# A nanobody against a DUF2158 domain-containing protein

The starting design was a nanobody that rested mainly through CDR2 on the strands and adjoining loops of its target, a DUF2158 domain-containing protein from Adhaeribacter rhizoryzae. All structures and binding effects described here were computed, not measured.

Target: MLPCYYLPSSTALNFLLTNFYFKNMPKNFKTGDSVILKSGNKMMTVDYLTKTGLYNCRWYEGMALKEATFNPEDLLLKNRKHG

Starting design: QVQLVESGGGLVQAGGSLRLSCAASGRPVSDFDMGWFRQAPGKERESVAAIERIGGSTHYADSVKGRFTISRDNSKNTVYLQMNSLKPEDTAVYYCAATAGGGHFNVVNPPYWGQGTQVTVSS

Computed backbone of the complex, before any changes:
């Protein structure tokens, strides 16, 4: 069911298309990218893309290496290093 | 499937420097997160320094920050620990370790370890 937005003109349609572009920009991270969670400030390094479409990321807490998987929509690219 | 051999240990006076080497064979060091650990008599083994296989980022225990530097030379398949401004409390057996990367190994798979090299810092 479409929202109750009234679409009387091309202005309303252009607004919807503009919002579609911003909401659907894909995230393509590479191994070695520095990323953070949008909800936090912990710097992590992208390791690999899993089969389910999540990224395995890694970080250190003191001397302990930690890792977890994250939805690409939850990540921001902070730095990309070239090999 | 990787063998690690440490060298460069010895007796040194406080304030001195030593460079430890960890020569790897069997697999490239670039396949692993590499680390230096140490164990003093009667104490638990502790992490000292690490270098990540991805991007080469380095990490240090607070007790050695600013004094120790880990580095990697892929062409010589060797990892180094440069130890400066040594203190008597740095006296320990130092171990090189390699942990396979890639998320397919879990915490229950132990790293590969070298035999250790003794560092003794006299006052």
């Amino acid at each position: 069911m479409l929202p109750c937005y009234y679409l009387p003109s091309s202005t309303a349609l252009n607004f919807l298309l503009t919002n579609f572009y911003f909401k659907n920009m894909p995230k393509n991270f590479k191994t070695g990218d520095s990323v953070i969670l949008k909800s936090g400030n912990k710097m992590m390094t992208v390791d690999y893309l899993t089969k389910t479409g999540l990224y395995n990321c890694r970080w250190y807490e003191g001397m302990a290496l930690k890792e977890a998987t994250f939805n690409p929509e939850d990540l921001l690219l902070k730095n990309r290093k070239h090999g | 499937q990787v063998q690690l051999v440490e060298s460069g240990g010895g007796l040194v006076q406080a304030g001195g420097s030593l460079r430890l080497s960890c020569a790897a064979s069997g697999r490239p060091v670039s396949d692993f997160d590499m680390g230096w650990f140490r164990q003093a008599p009667g104490k638990e083994r502790e992490s000292v320094a690490a270098i990540e296989r991805i991007g080469g980022s380095t990490h240090y225990a607070d007790s050695v920050k600013g004094r120790f530097t880990i580095s990697r030379d892929n062409s010589k398949n060797t990892v180094y620990l440069q130890m400066n401004s040594l203190k008597p409390e740095d006296t320990a057996v130092y171990y090189c370790a390699a942990t396979a990367g890639g998320g397919h190994f879990n915490v229950v798979n132990p790293p590969y370890w070298g035999q250790g090299t003794q560092v003794t810092v006299s006052s």

Numbering is sequential along each chain, and residues belong to the binder unless assigned to the target. D33 and E52 formed salt bridges with target R58, while R53 paired with target D47. I54 lay across target T31, G32, T45 and D47. A50, E52 and H59 gathered around target Y60, and H59 and framework residue S47 met target M63. Each mutant was built on the template, the best design so far.

## The contacts around target R58 and Y60

D33→N and E52→F replaced both acidic partners of target R58. The mutant underperformed badly in silico and could not be placed reliably, probably because the arginine had lost its countercharges.

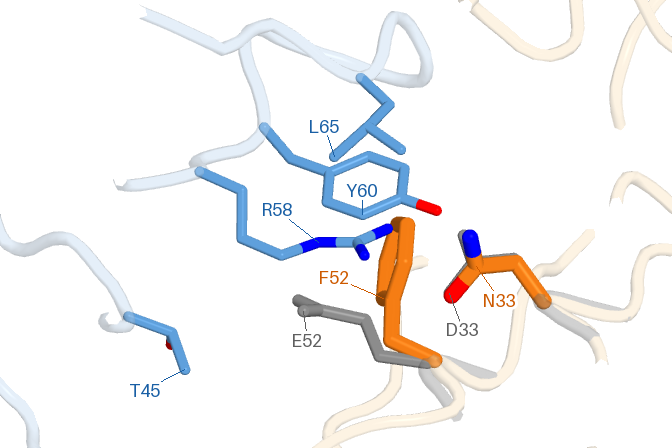
D33→N and E52→F are overlaid on the template pose, with old side chains gray, new ones orange, and target T45, R58, Y60 and L65 blue. Throughout, dashed lines are the polar contacts of just the one model drawn; the text follows the consensus of the predictions, so the two can differ.

D33→S and R53→P altered the residues bridging to target R58 and D47, while F105→I changed one with no lasting contact. The set was predicted to impair binding. No clear pose emerged; lost charge pairing and proline's backbone constraint were plausible causes.

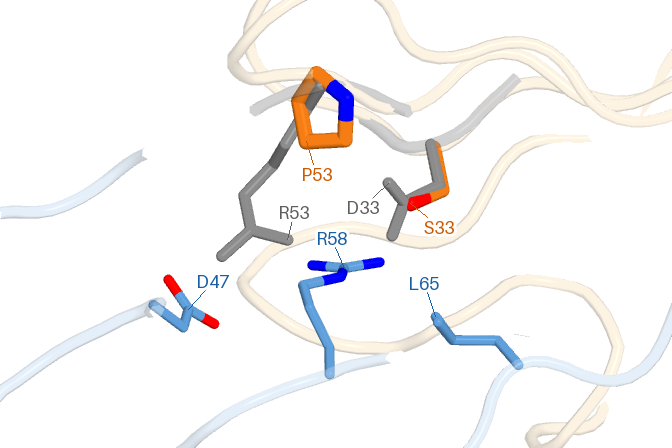
R53→P and D33→S are overlaid on the template pose beside target D47 and R58.

A50→M and H59→E changed two neighbors of target Y60, and I54→N changed the residue spanning target T31 to D47. By the model, this mutant was far less likely to bind. Its placement was uncertain, perhaps through crowding or lost nonpolar packing.

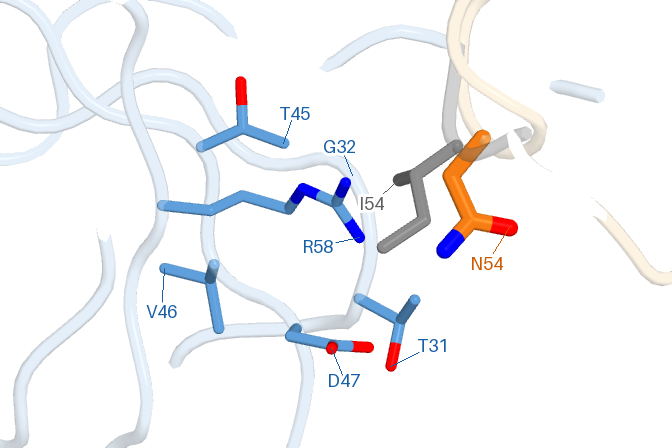
I54→N is overlaid on the template pose near target T31, T45 and D47.

## CDR3 and target Y48

G103→R replaced a glycine that grazed target Y48 and E67, and F105→H a residue without steady contact. The mutant far outperformed the start in silico and became the template. R103 lay against target Y48 and hydrogen-bonded to the backbone of target L49, while H105 remained unengaged. Arginine's long stem and hydrogen-donating tip plausibly explained the gain, although neither mutation was tested alone.

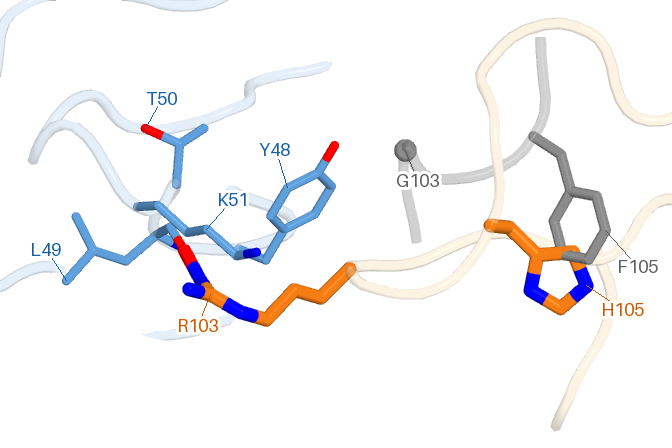
G103→R and F105→H appear near target Y48 and L49, with the old binder overlaid on the new pose.

R103→E reversed the charge beside target Y48 and L49, together with A50→G at target Y60 and G55→S, whose glycine brushed target K81. The combination was predicted to be very harmful and gave no dependable pose. Glutamate's inability to donate arginine's hydrogen bond may have contributed.

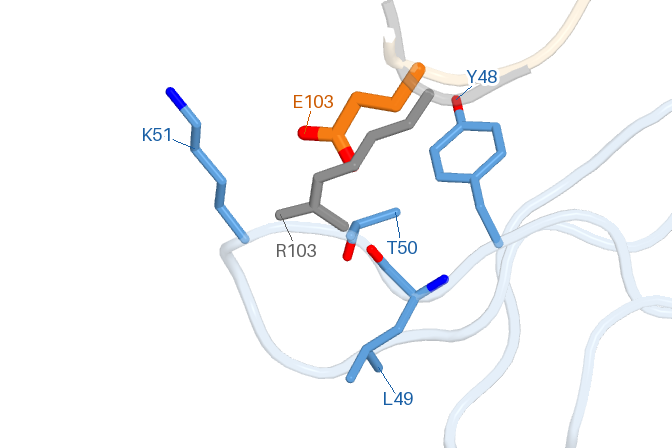
R103→E is shown with target Y48, L49 and K51.

## CDR2 and its neighboring loops

I54→F and R103→Y introduced aromatic rings where isoleucine now touched target T31, D47 and R58 and arginine held target Y48 and L49. Predicted binding fell sharply, and the pose was unresolved. The rings may have fitted poorly where aliphatic chains had lain.

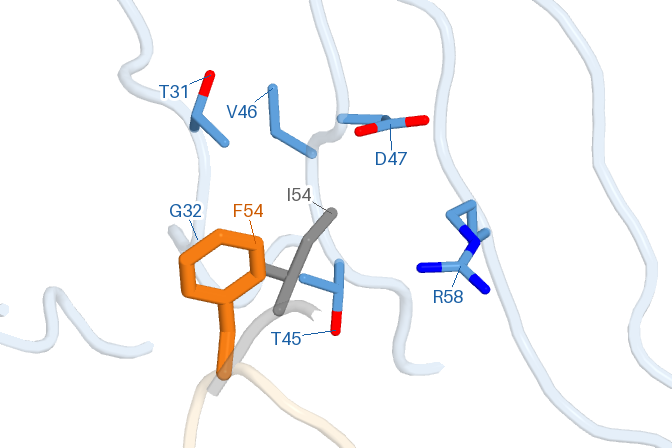
I54→F is shown with target T31, D47 and R58.

A50→P and E52→D changed residues against target Y60, the latter also paired with target R58, while G55→Y added bulk near target K81. The mutant fell far short of the template in silico, without a trustworthy pose. Since the charge was preserved, backbone strain or altered fit seemed likelier causes.

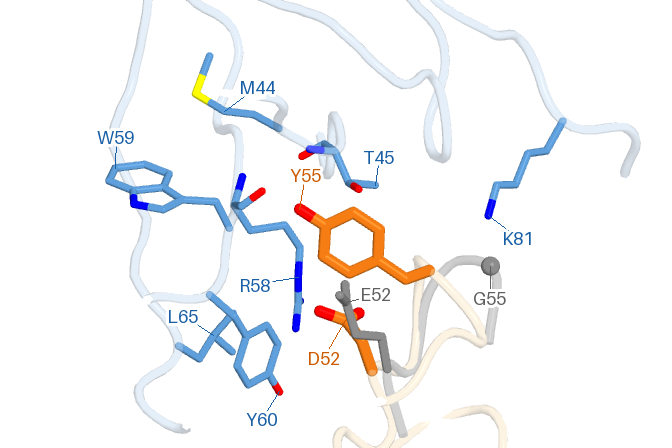
E52→D and G55→Y are overlaid on the template pose near target R58, Y60 and K81.

D33→E lengthened a partner of target R58, and I54→N put an amide beside target T31 and D47. Together they were predicted to impair binding severely. No pose was convincing, suggesting that acid length, nonpolar packing or both mattered.

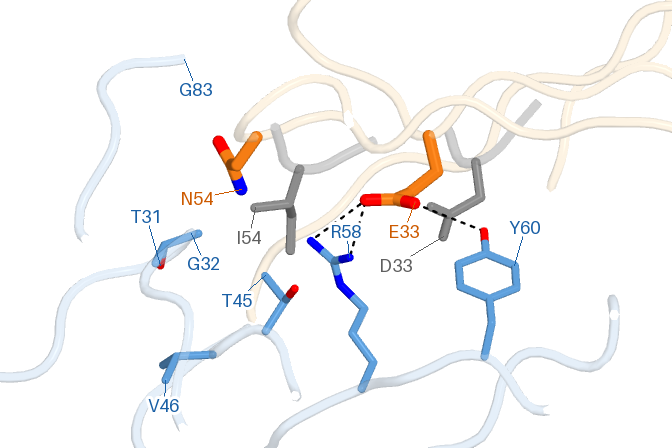
I54→N and D33→E are shown with target T31, T45 and R58.

I54→L moved a side-chain branch at target T31, D47 and R58, while V107→W enlarged a residue that skimmed target E67. The model judged binding much less likely and found no firm placement. Either leucine's shape or tryptophan's bulk could have been responsible.

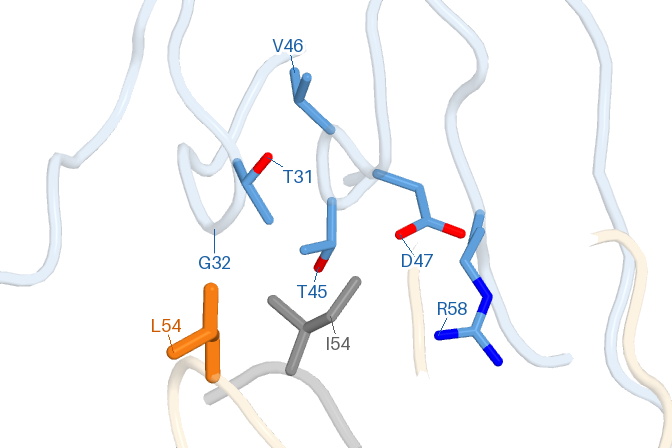
I54→L is shown with target T31, T45, D47 and R58.

E52→F and H59→V made two neighbors of target Y60 hydrophobic; they had also touched target R58 and M63, respectively. The pair was predicted to be strongly harmful, leaving the pose in doubt. Added nonpolar surface apparently could not replace a salt bridge.

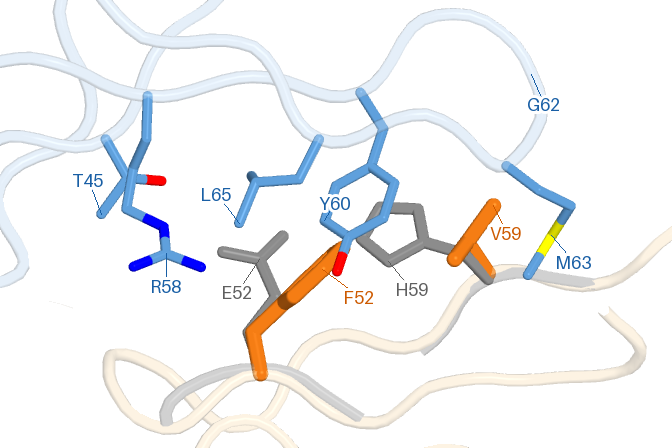
E52→F and H59→V are overlaid on the template pose beside target R58, Y60 and M63.

E52→Y and R103→Y substituted tyrosines for the partners of target R58 and Y48. This mutant underperformed by a wide margin in silico. Its contacts were uncertain, but as with phenylalanine at position 52, loss of the acid was a likely factor.

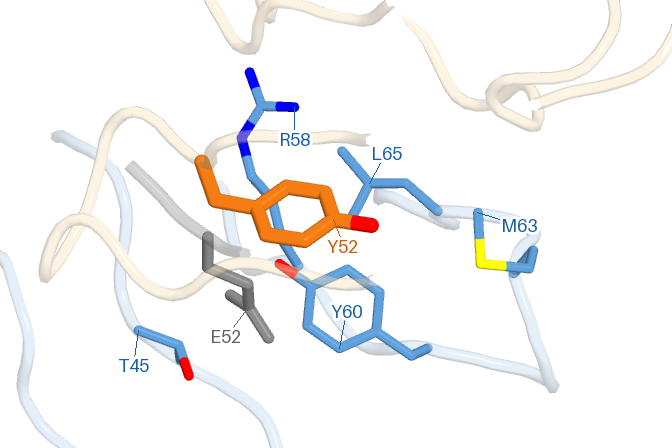
E52→Y is shown with target R58 and Y60.

A50→L and H59→V placed branched side chains at target Y60, where the histidine had also reached target M63. A large loss of binding was predicted, with no settled pose. Leucine may have crowded the tyrosine, or valine may have fallen short of it.

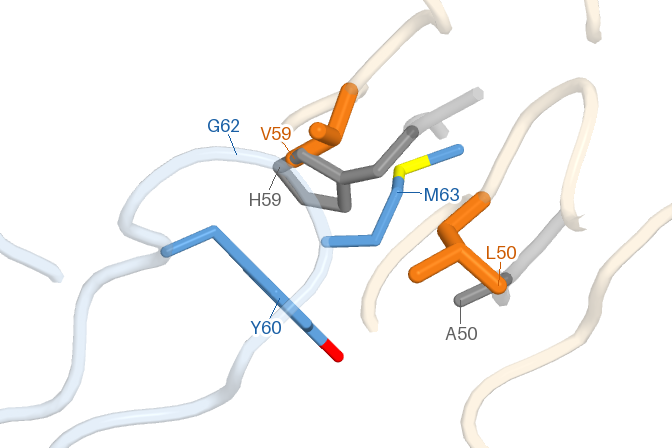
H59→V and A50→L are shown with target Y60, G62 and M63.

I54→S shrank the residue against target T31, D47 and R58. It came with G55→L and G102→R, at glycines that lightly touched target K81 and target D47 and Y48, respectively. Binding became far less likely by the model, and placement was unreliable, possibly from lost packing or reduced loop flexibility.

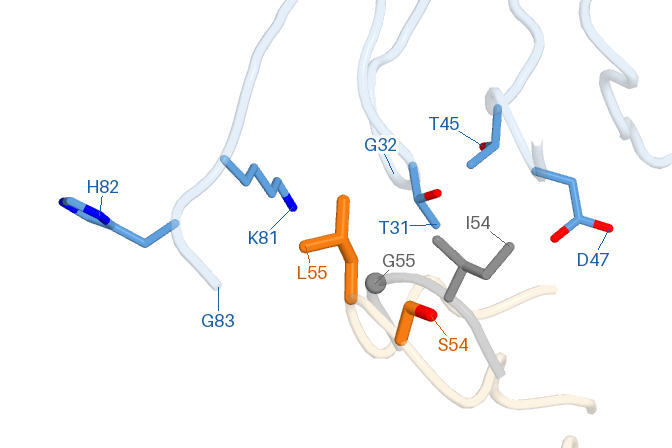
I54→S and G55→L are shown with target T31, D47 and K81.

## The flanks of CDR2 and CDR3

G55→T changed the glycine near target K81, while H105→R and N106→D changed residues lacking stable contacts. The set was predicted to improve binding, and all three mutations entered the template. R105 formed a salt bridge with target E67, T55 grazed target T45, and D106 stayed free. Elsewhere, D33 gained contact with target L65. The new charge pair offered the simplest explanation, though its contribution was not isolated.

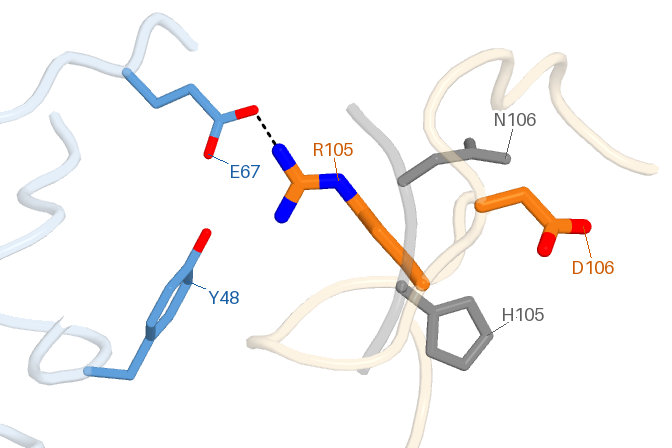
H105→R and N106→D are shown with target Y48 and E67.

## The salt bridges and adjacent residues

R53→K exchanged the base paired with target D47, and G102→I enlarged a glycine at the edge of target D47 and Y48. The mutant underperformed heavily in silico and had no clear pose. Lysine may have lacked arginine's pairing geometry, or the loop may have needed glycine.

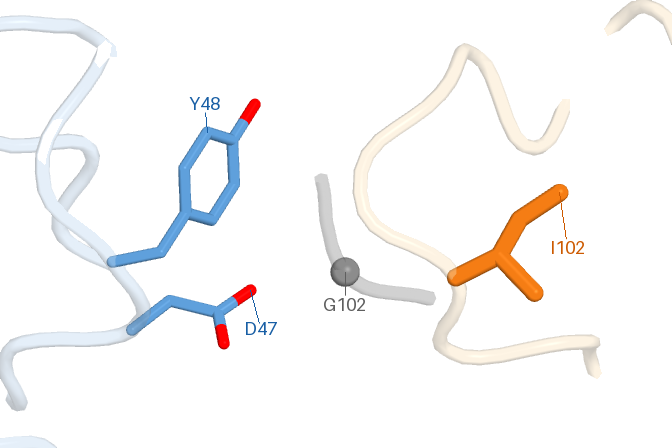
G102→I is shown with target D47 and Y48.

R53→W and R105→K altered the partners of target D47 and E67. They were predicted to be very harmful, and no reliable complex emerged. Tryptophan's inability to form a salt bridge was a likely cause, although the shorter lysine could have contributed.

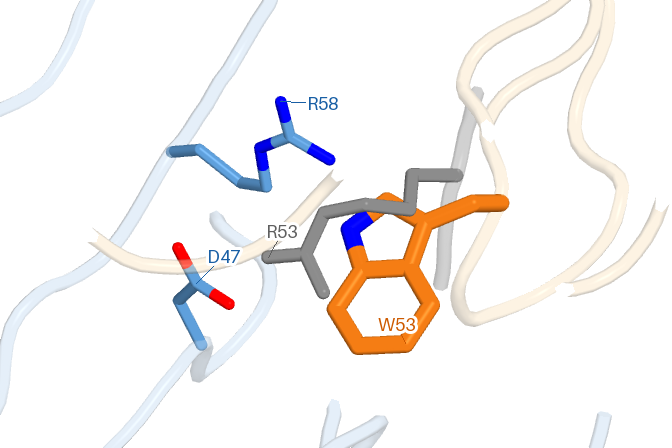
R53→W is shown with target D47 and R58.

E52→D shortened the acid touching target R58 and Y60, and H104→D changed a residue with no persistent contact. The mutant outperformed the template in silico and replaced it. D52 kept both contacts and added a hydrogen bond to target Y60, while D104 remained unengaged. T55 settled against target T45, but packing was lost between D33 and target L65, A50 and target Y60, and H59 and target M63.

The shorter acid may have fitted better, which would implicate A50→P or G55→Y in the earlier loss with E52→D. However, the template had changed since then, and an effect of D104 could not be excluded.

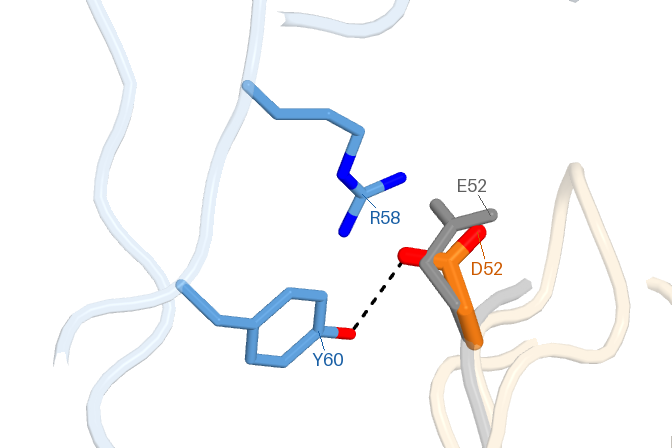
E52→D is shown with target R58 and Y60.

## The assembled interface

This last mutant was the best overall, far outperforming the start in silico with a confidently modelled interface. It carried E52→D, G55→T, G103→R, H104→D, F105→R and N106→D.

Final design: QVQLVESGGGLVQAGGSLRLSCAASGRPVSDFDMGWFRQAPGKERESVAAIDRITGSTHYADSVKGRFTISRDNSKNTVYLQMNSLKPEDTAVYYCAATAGGRDRDVVNPPYWGQGTQVTVSS

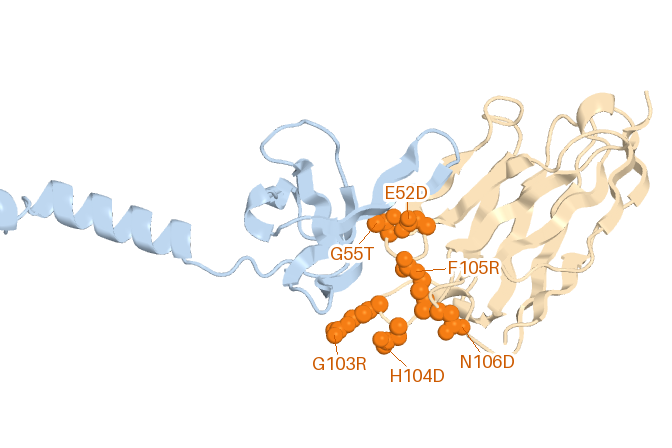
The final complex shows the target in pale blue and the binder in pale orange, with side chains that differ from the start as orange spheres.

The predictions favored complementary charges: aspartates at 33 and 52 for target R58, arginine at 53 for target D47 despite nearby target R58, and arginine at 105 for target E67. Around these, they favored close packing, with I54 and T55 at target T45, H59 at target Y60, and S47 at target M63. Position 103 suited a long arginine, which finally lay against target Y48 and K51.

The predictions disfavored neutralizing positions 33 or 52, and replacing A50, R53, I54, H59, G102 or R103. Because every mutant combined mutations, these cautions applied to the combinations more firmly than to any single residue.